Scientist: The target is a Fido domain-containing protein from the Terrabacteria group.

Target sequence: MIVYLDEDDLVAAATAFLGHPPAVRDFGLLSSALARPAASMYGVEAYPALDEKAAALLLSVTKNHALIDGNKRLGWVAVRLFYALNGVRLVMPQDTAYALVVGVAAGEIDDVETVARRLAEHVVRRES

Starting binder: SELKEKIKRVIREAIAVTQRLLAESSDREERRALKAWIAMWKELYRKADAMDVAENKKTFIVMLNLVALIMEKLDPELAPKVERVIDEVLQ

All structures and binding outcomes here are computed predictions, not measurements.

What does L22→A/K58→R/E83→D do in the first trial?

Colleague: It is expected to give a weaker binder. R58 keeps lysine's salt bridges to target D6 and D9 but loses contact with V3. The shorter D83 leaves target R80 for R89, which loses its bridge to binder D87. Position 22 lies off the interface, and no single change can be blamed.

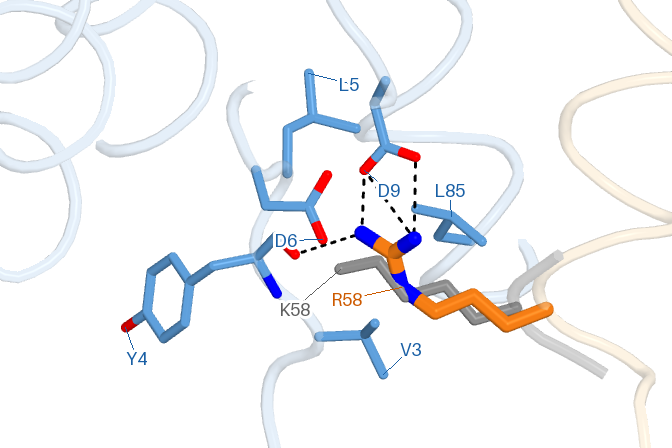
K58→R near target V3, D6 and D9, with the old side chain gray, the new one orange and target residues blue. Throughout, dashed lines are the polar contacts of just the one model drawn; the text goes by what most predictions agree on, which may be fewer bonds.

Scientist: How about V62→L/E83→K?

Colleague: A weaker binder is expected. L62, on helix 3, loses touch with target L85. On helix 4, K83 replaces a salt bridge to target R80 with a probably repulsive pairing of positive charges.

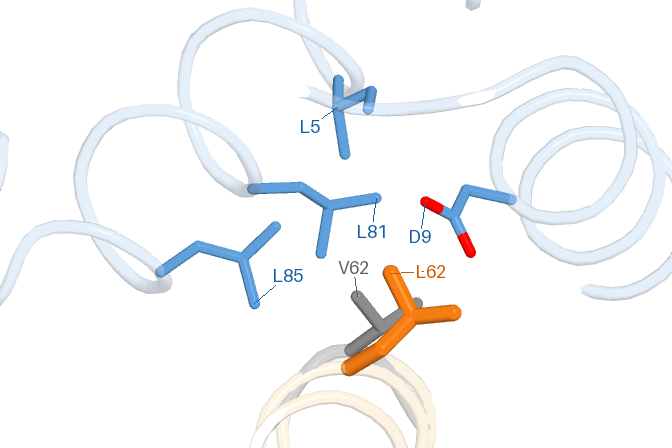
V62→L beside target D9, L81 and L85.

Scientist: And W37→G/I70→V?

Colleague: That is expected to be a far weaker binder. W37, on helix 2, rests against target A16 and hydrogen-bonds to its backbone, while glycine does neither. V70 also loses A16, so uncovering this patch may explain the drop.

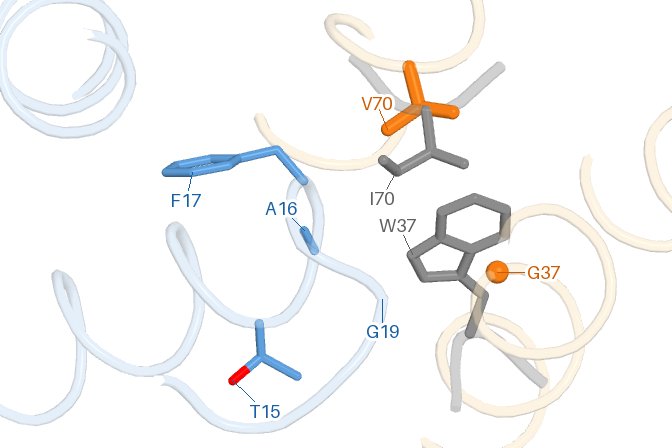
W37→G/I70→V around target A16 and G19.

Scientist: What happens with M40→F/K58→Y/E72→T?

Colleague: Predicted binding is much weaker. In the parent sequence, M40 covers target T15 and A16, K58 pairs with target D6 and D9, and E72 with target R80. Neutral replacements cannot form those salt bridges, but this variant has no reliable placement, so its contacts are unknown.

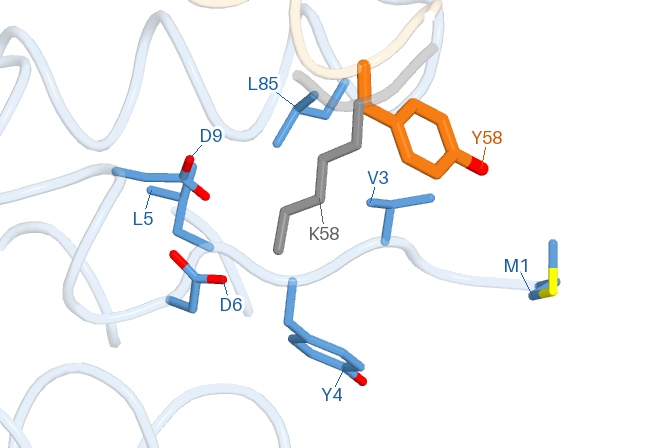
K58→Y with target V3, D6 and D9.

Scientist: What about N65→F/I86→V?

Colleague: This is expected to be a stronger binder, and it becomes the parent sequence. On helix 3, N65 meets only target L81, whereas F65 spreads across V77, R80, L81 and A84. The ring likely suits this largely nonpolar helix face. Position 86 has little contact either way, though the changes are not tried separately.

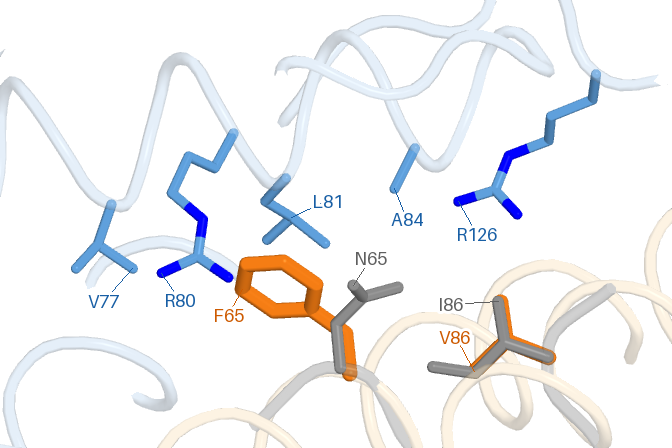
N65→F/I86→V with target V77, R80, L81, A84 and R126.

Scientist: From there, how does I70→E/E72→D/L90→E fare?

Colleague: It is expected to bind far more weakly. E70 puts a charge where isoleucine covered target A16, and D72, a carbon shorter, loses target R80. E90 still lies against target G87. Binder W37 also loses its hydrogen bond.

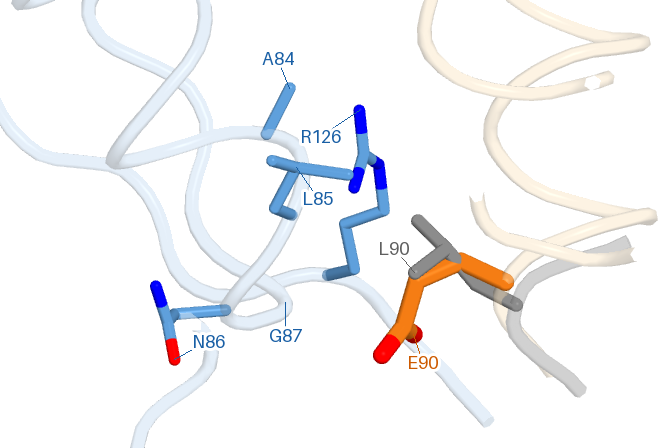
L90→E near target G87 and R126.

Scientist: And L66→M/D87→Y?

Colleague: The prediction is a weaker binder. M66 trades target A12 for L81. Y87 leans on target R89 but cannot keep aspartate's salt bridges to R89 and R126, a plausible cost.

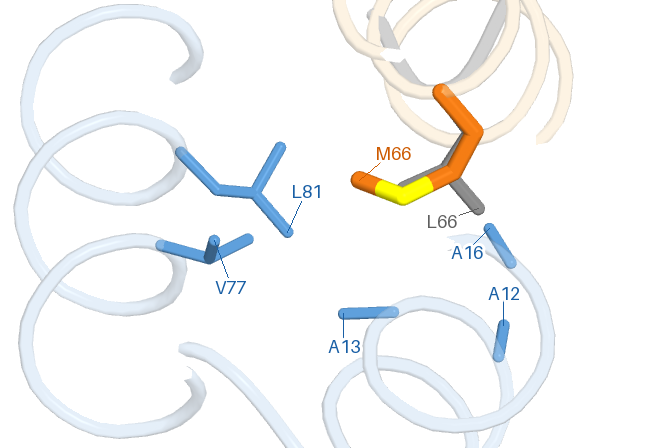
L66→M among target A12, A13, A16 and L81.

Scientist: What comes of K58→G/L66→K?

Colleague: A much weaker binder is expected, with no dependable bound structure. Glycine removes the side chain that reaches target D6 and D9. K66 would presumably push a charge against target A12, A13 and A16, which offer no compensating charge.

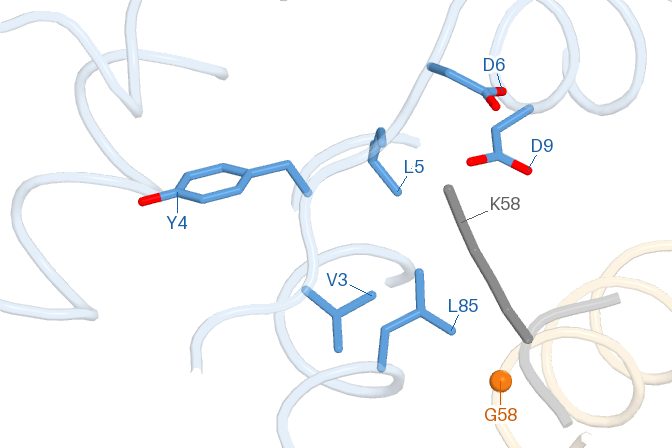
K58→G beside target Y4, D6 and D9.

Scientist: How does V62→K/L66→Y/I70→F compare?

Colleague: It is expected to be a weaker binder. K62 gains a salt bridge to target D9, and Y66 bonds to that residue's backbone. However, Y66 loses target A16, F70 only grazes it, and binder W37 and K58 lose their hydrogen bonds. The added bulk may shift the helices out of their fit.

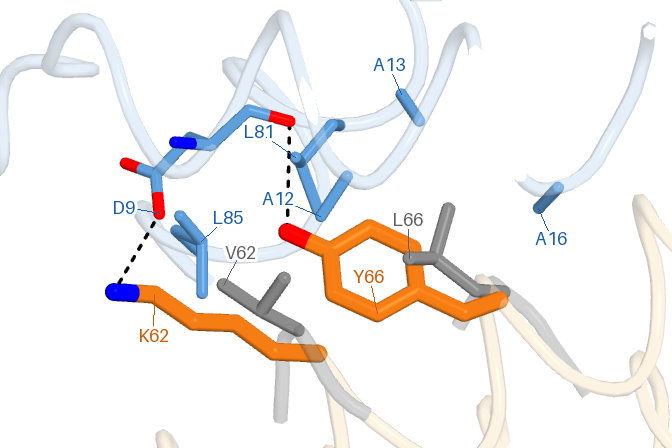
V62→K/L66→Y with target D9, A12, A13 and A16.

Scientist: What about I70→V/E83→Y/V86→I?

Colleague: Expected binding is stronger, so this is the new parent sequence. V70 holds onto target A16 this time, and neighboring binder L69 reaches target F17. Y83 exchanges a salt bridge with target R89 for a hydrogen bond to R80. The restored I86 makes no lasting contact. Which change helps is unresolved.

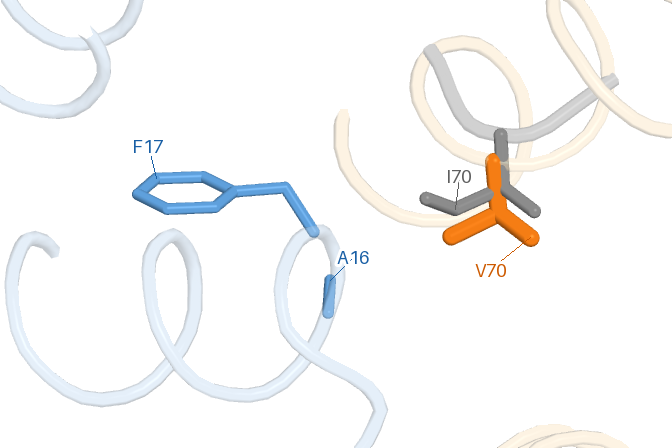
I70→V next to target A16 and F17.

Scientist: And L22→A/P76→D/L90→H?

Colleague: Predicted binding is essentially unchanged, and the parent sequence stays. Positions 22 and 76 are off the interface. L90 touches target G87 and R126, while H90 leaves R126, lies along L85 to G87 and hydrogen-bonds to the backbone of A84 and G87. Those bonds may merely repay the cost of shedding water.

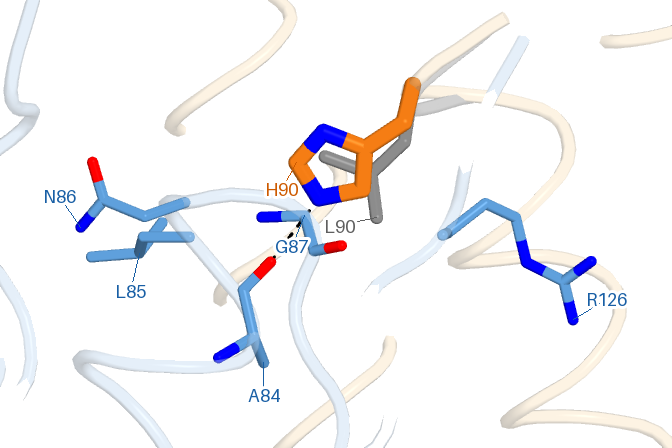
L90→H with target A84, G87 and R126.

Scientist: What does W37→A/F65→S/E72→D give?

Colleague: A far weaker binder, by prediction. A37 loses the bond to target A16 and the contact with G19. S65 hardly reaches the target helix where F65 covered V77, R80 and L81. D72 keeps its bridge to target R80 here, pointing to the missing rings as the likely cause.

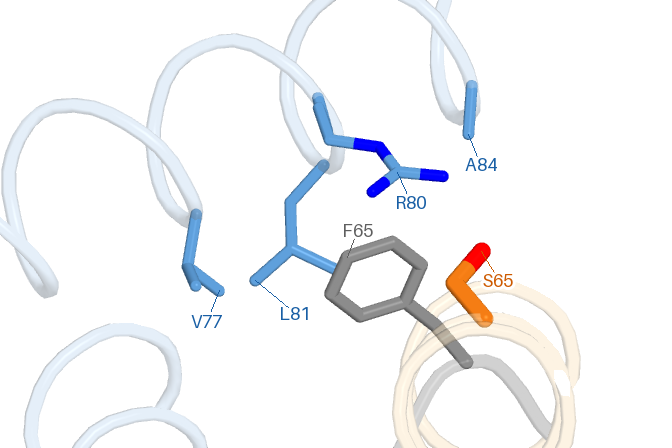
F65→S facing target V77, R80, L81 and A84.

Scientist: How about A33→H/W37→V/K58→I?

Colleague: This too is expected to bind much more weakly. V37 makes none of tryptophan's contacts. I58 retains target V3 but gives up L85, the Y4 backbone bond and the bridges to D6 and D9. H33 just brushes target L18 and G19, apparently offering little in return.

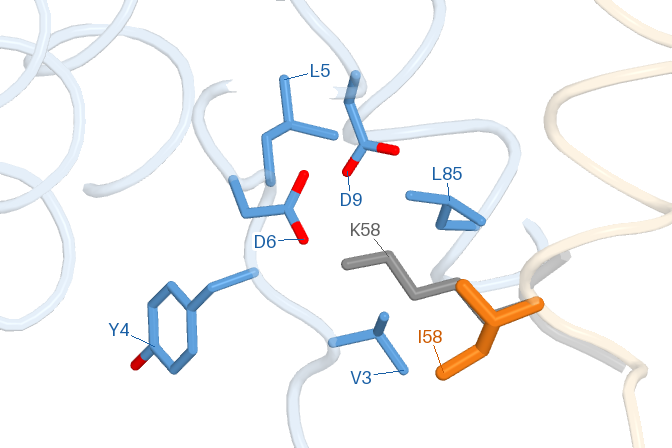
K58→I near target V3, Y4, D6 and D9.

Scientist: And V70→I/E72→A/L90→F?

Colleague: The variant is expected to be a weaker binder. A72 cannot pair with target R80. I70 still meets target A16, but binder L69 loses target F17. F90 swaps target R126 for L85 and N86. The missing salt bridge may matter, though it is not isolated.

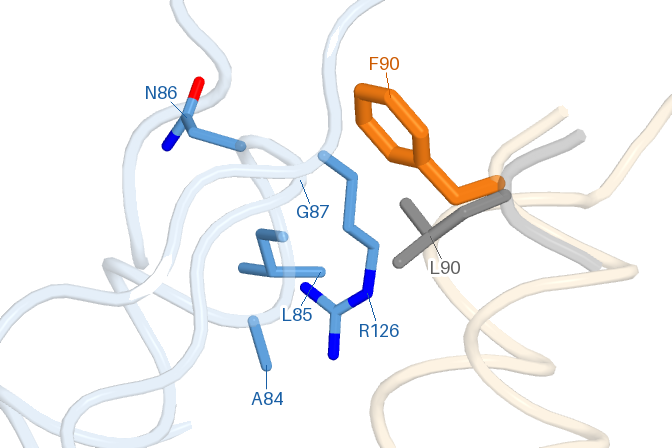
L90→F along target L85, N86 and G87.

Scientist: What happens with V62→Y/Y83→E/L90→W?

Colleague: Weaker binding is predicted. Y62 and W90 add hydrogen bonds to the target backbone at D9 and A84, respectively, and E83 pairs with target R80. Yet binder K58 loses its links to target Y4 and D6, perhaps crowded by the tyrosine one turn away.

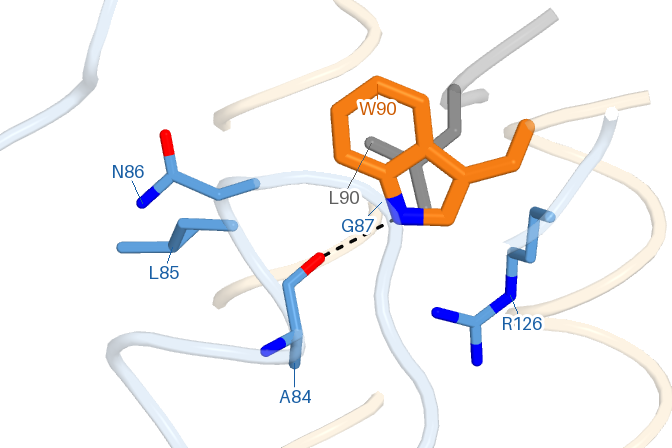
L90→W beside target A84, G87 and R126.

Scientist: How does K58→R/F65→I/D87→E do?

Colleague: It is expected to be a far weaker binder. R58 preserves the polar contacts but no longer rests on target V3 and L85. I65 touches target L81 and A84 but loses V77 and R80. Position 87 makes only marginal contact before and after, so poorer packing seems the likelier cause.

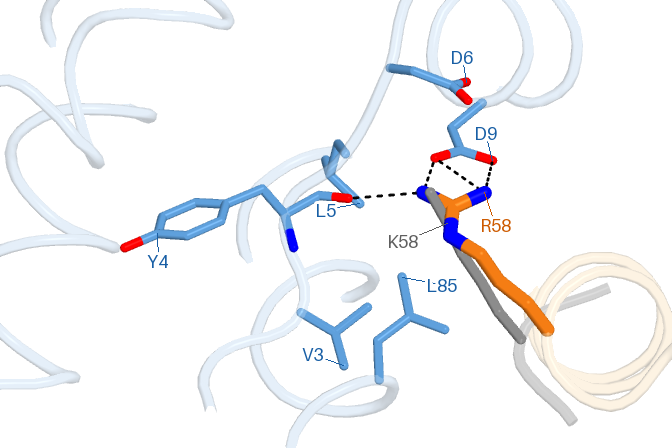
K58→R with target V3, D6, D9 and L85.

Scientist: And L44→Y/A68→K/Y83→D?

Colleague: A stronger binder is expected, and these changes are kept. D83 gives up the hydrogen bond to target R80 for salt bridges with R89 and R126. Y44 now skims target A12, while K68 brings a positive charge near target R80 and R126, which is normally unfavorable. The new bridges may outweigh that, but D83 also appears in the unsuccessful first trial, so it cannot take sole credit.

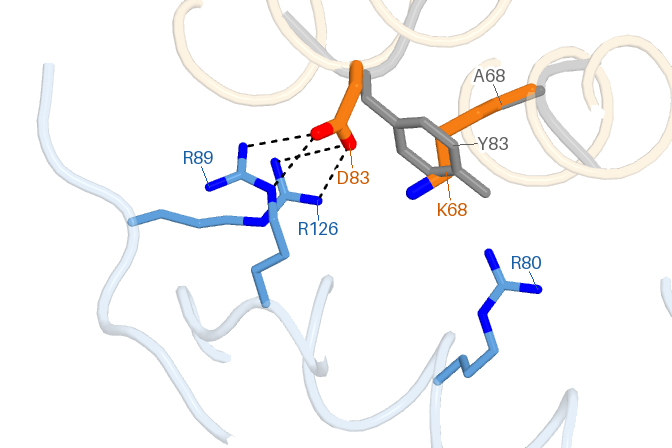
A68→K/Y83→D near target R80, R89 and R126.

Scientist: Which design is best overall?

Colleague: That one, which is expected to be a far stronger binder than the start and differs from it by L44→Y/N65→F/A68→K/I70→V/E83→D.

Final binder: SELKEKIKRVIREAIAVTQRLLAESSDREERRALKAWIAMWKEYYRKADAMDVAENKKTFIVMLFLVKLVMEKLDPELAPKVDRVIDEVLQ

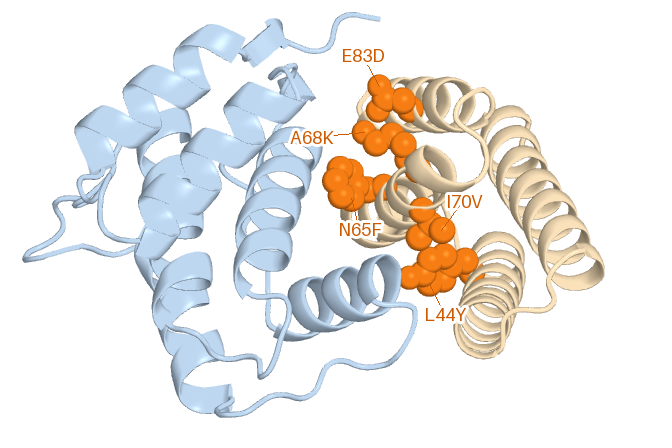
The final complex, with the target pale blue, the binder pale orange and side chains that differ from the start as orange spheres.

Scientist: So what does this target want from a binder?

Colleague: The predictions favor a nonpolar center on helix 3: an aromatic F65 against target R80, L81 and A84, with aliphatic L66, L69 and V70 covering target A12, A13, A16 and V77. On helix 2, they favor W37 for its bond to the target A16 backbone, with M40 alongside.

Around that center, they favor matching charges. Binder K58 pairs with target D6 and D9 while lying against V3 and L85, a combination arginine only partly reproduces. Acidic E72, D83 and D87 face target R80, R89 and R126. Binder position 90 appears to accept leucine or histidine.

Because the changes come in groups, the cautions are inferences: avoid shrinking binder W37 or F65, replacing K58, putting charge at 66 or 70, or adding bulk at 62. New hydrogen bonds bring no predicted gain here when those of W37 or K58 are lost.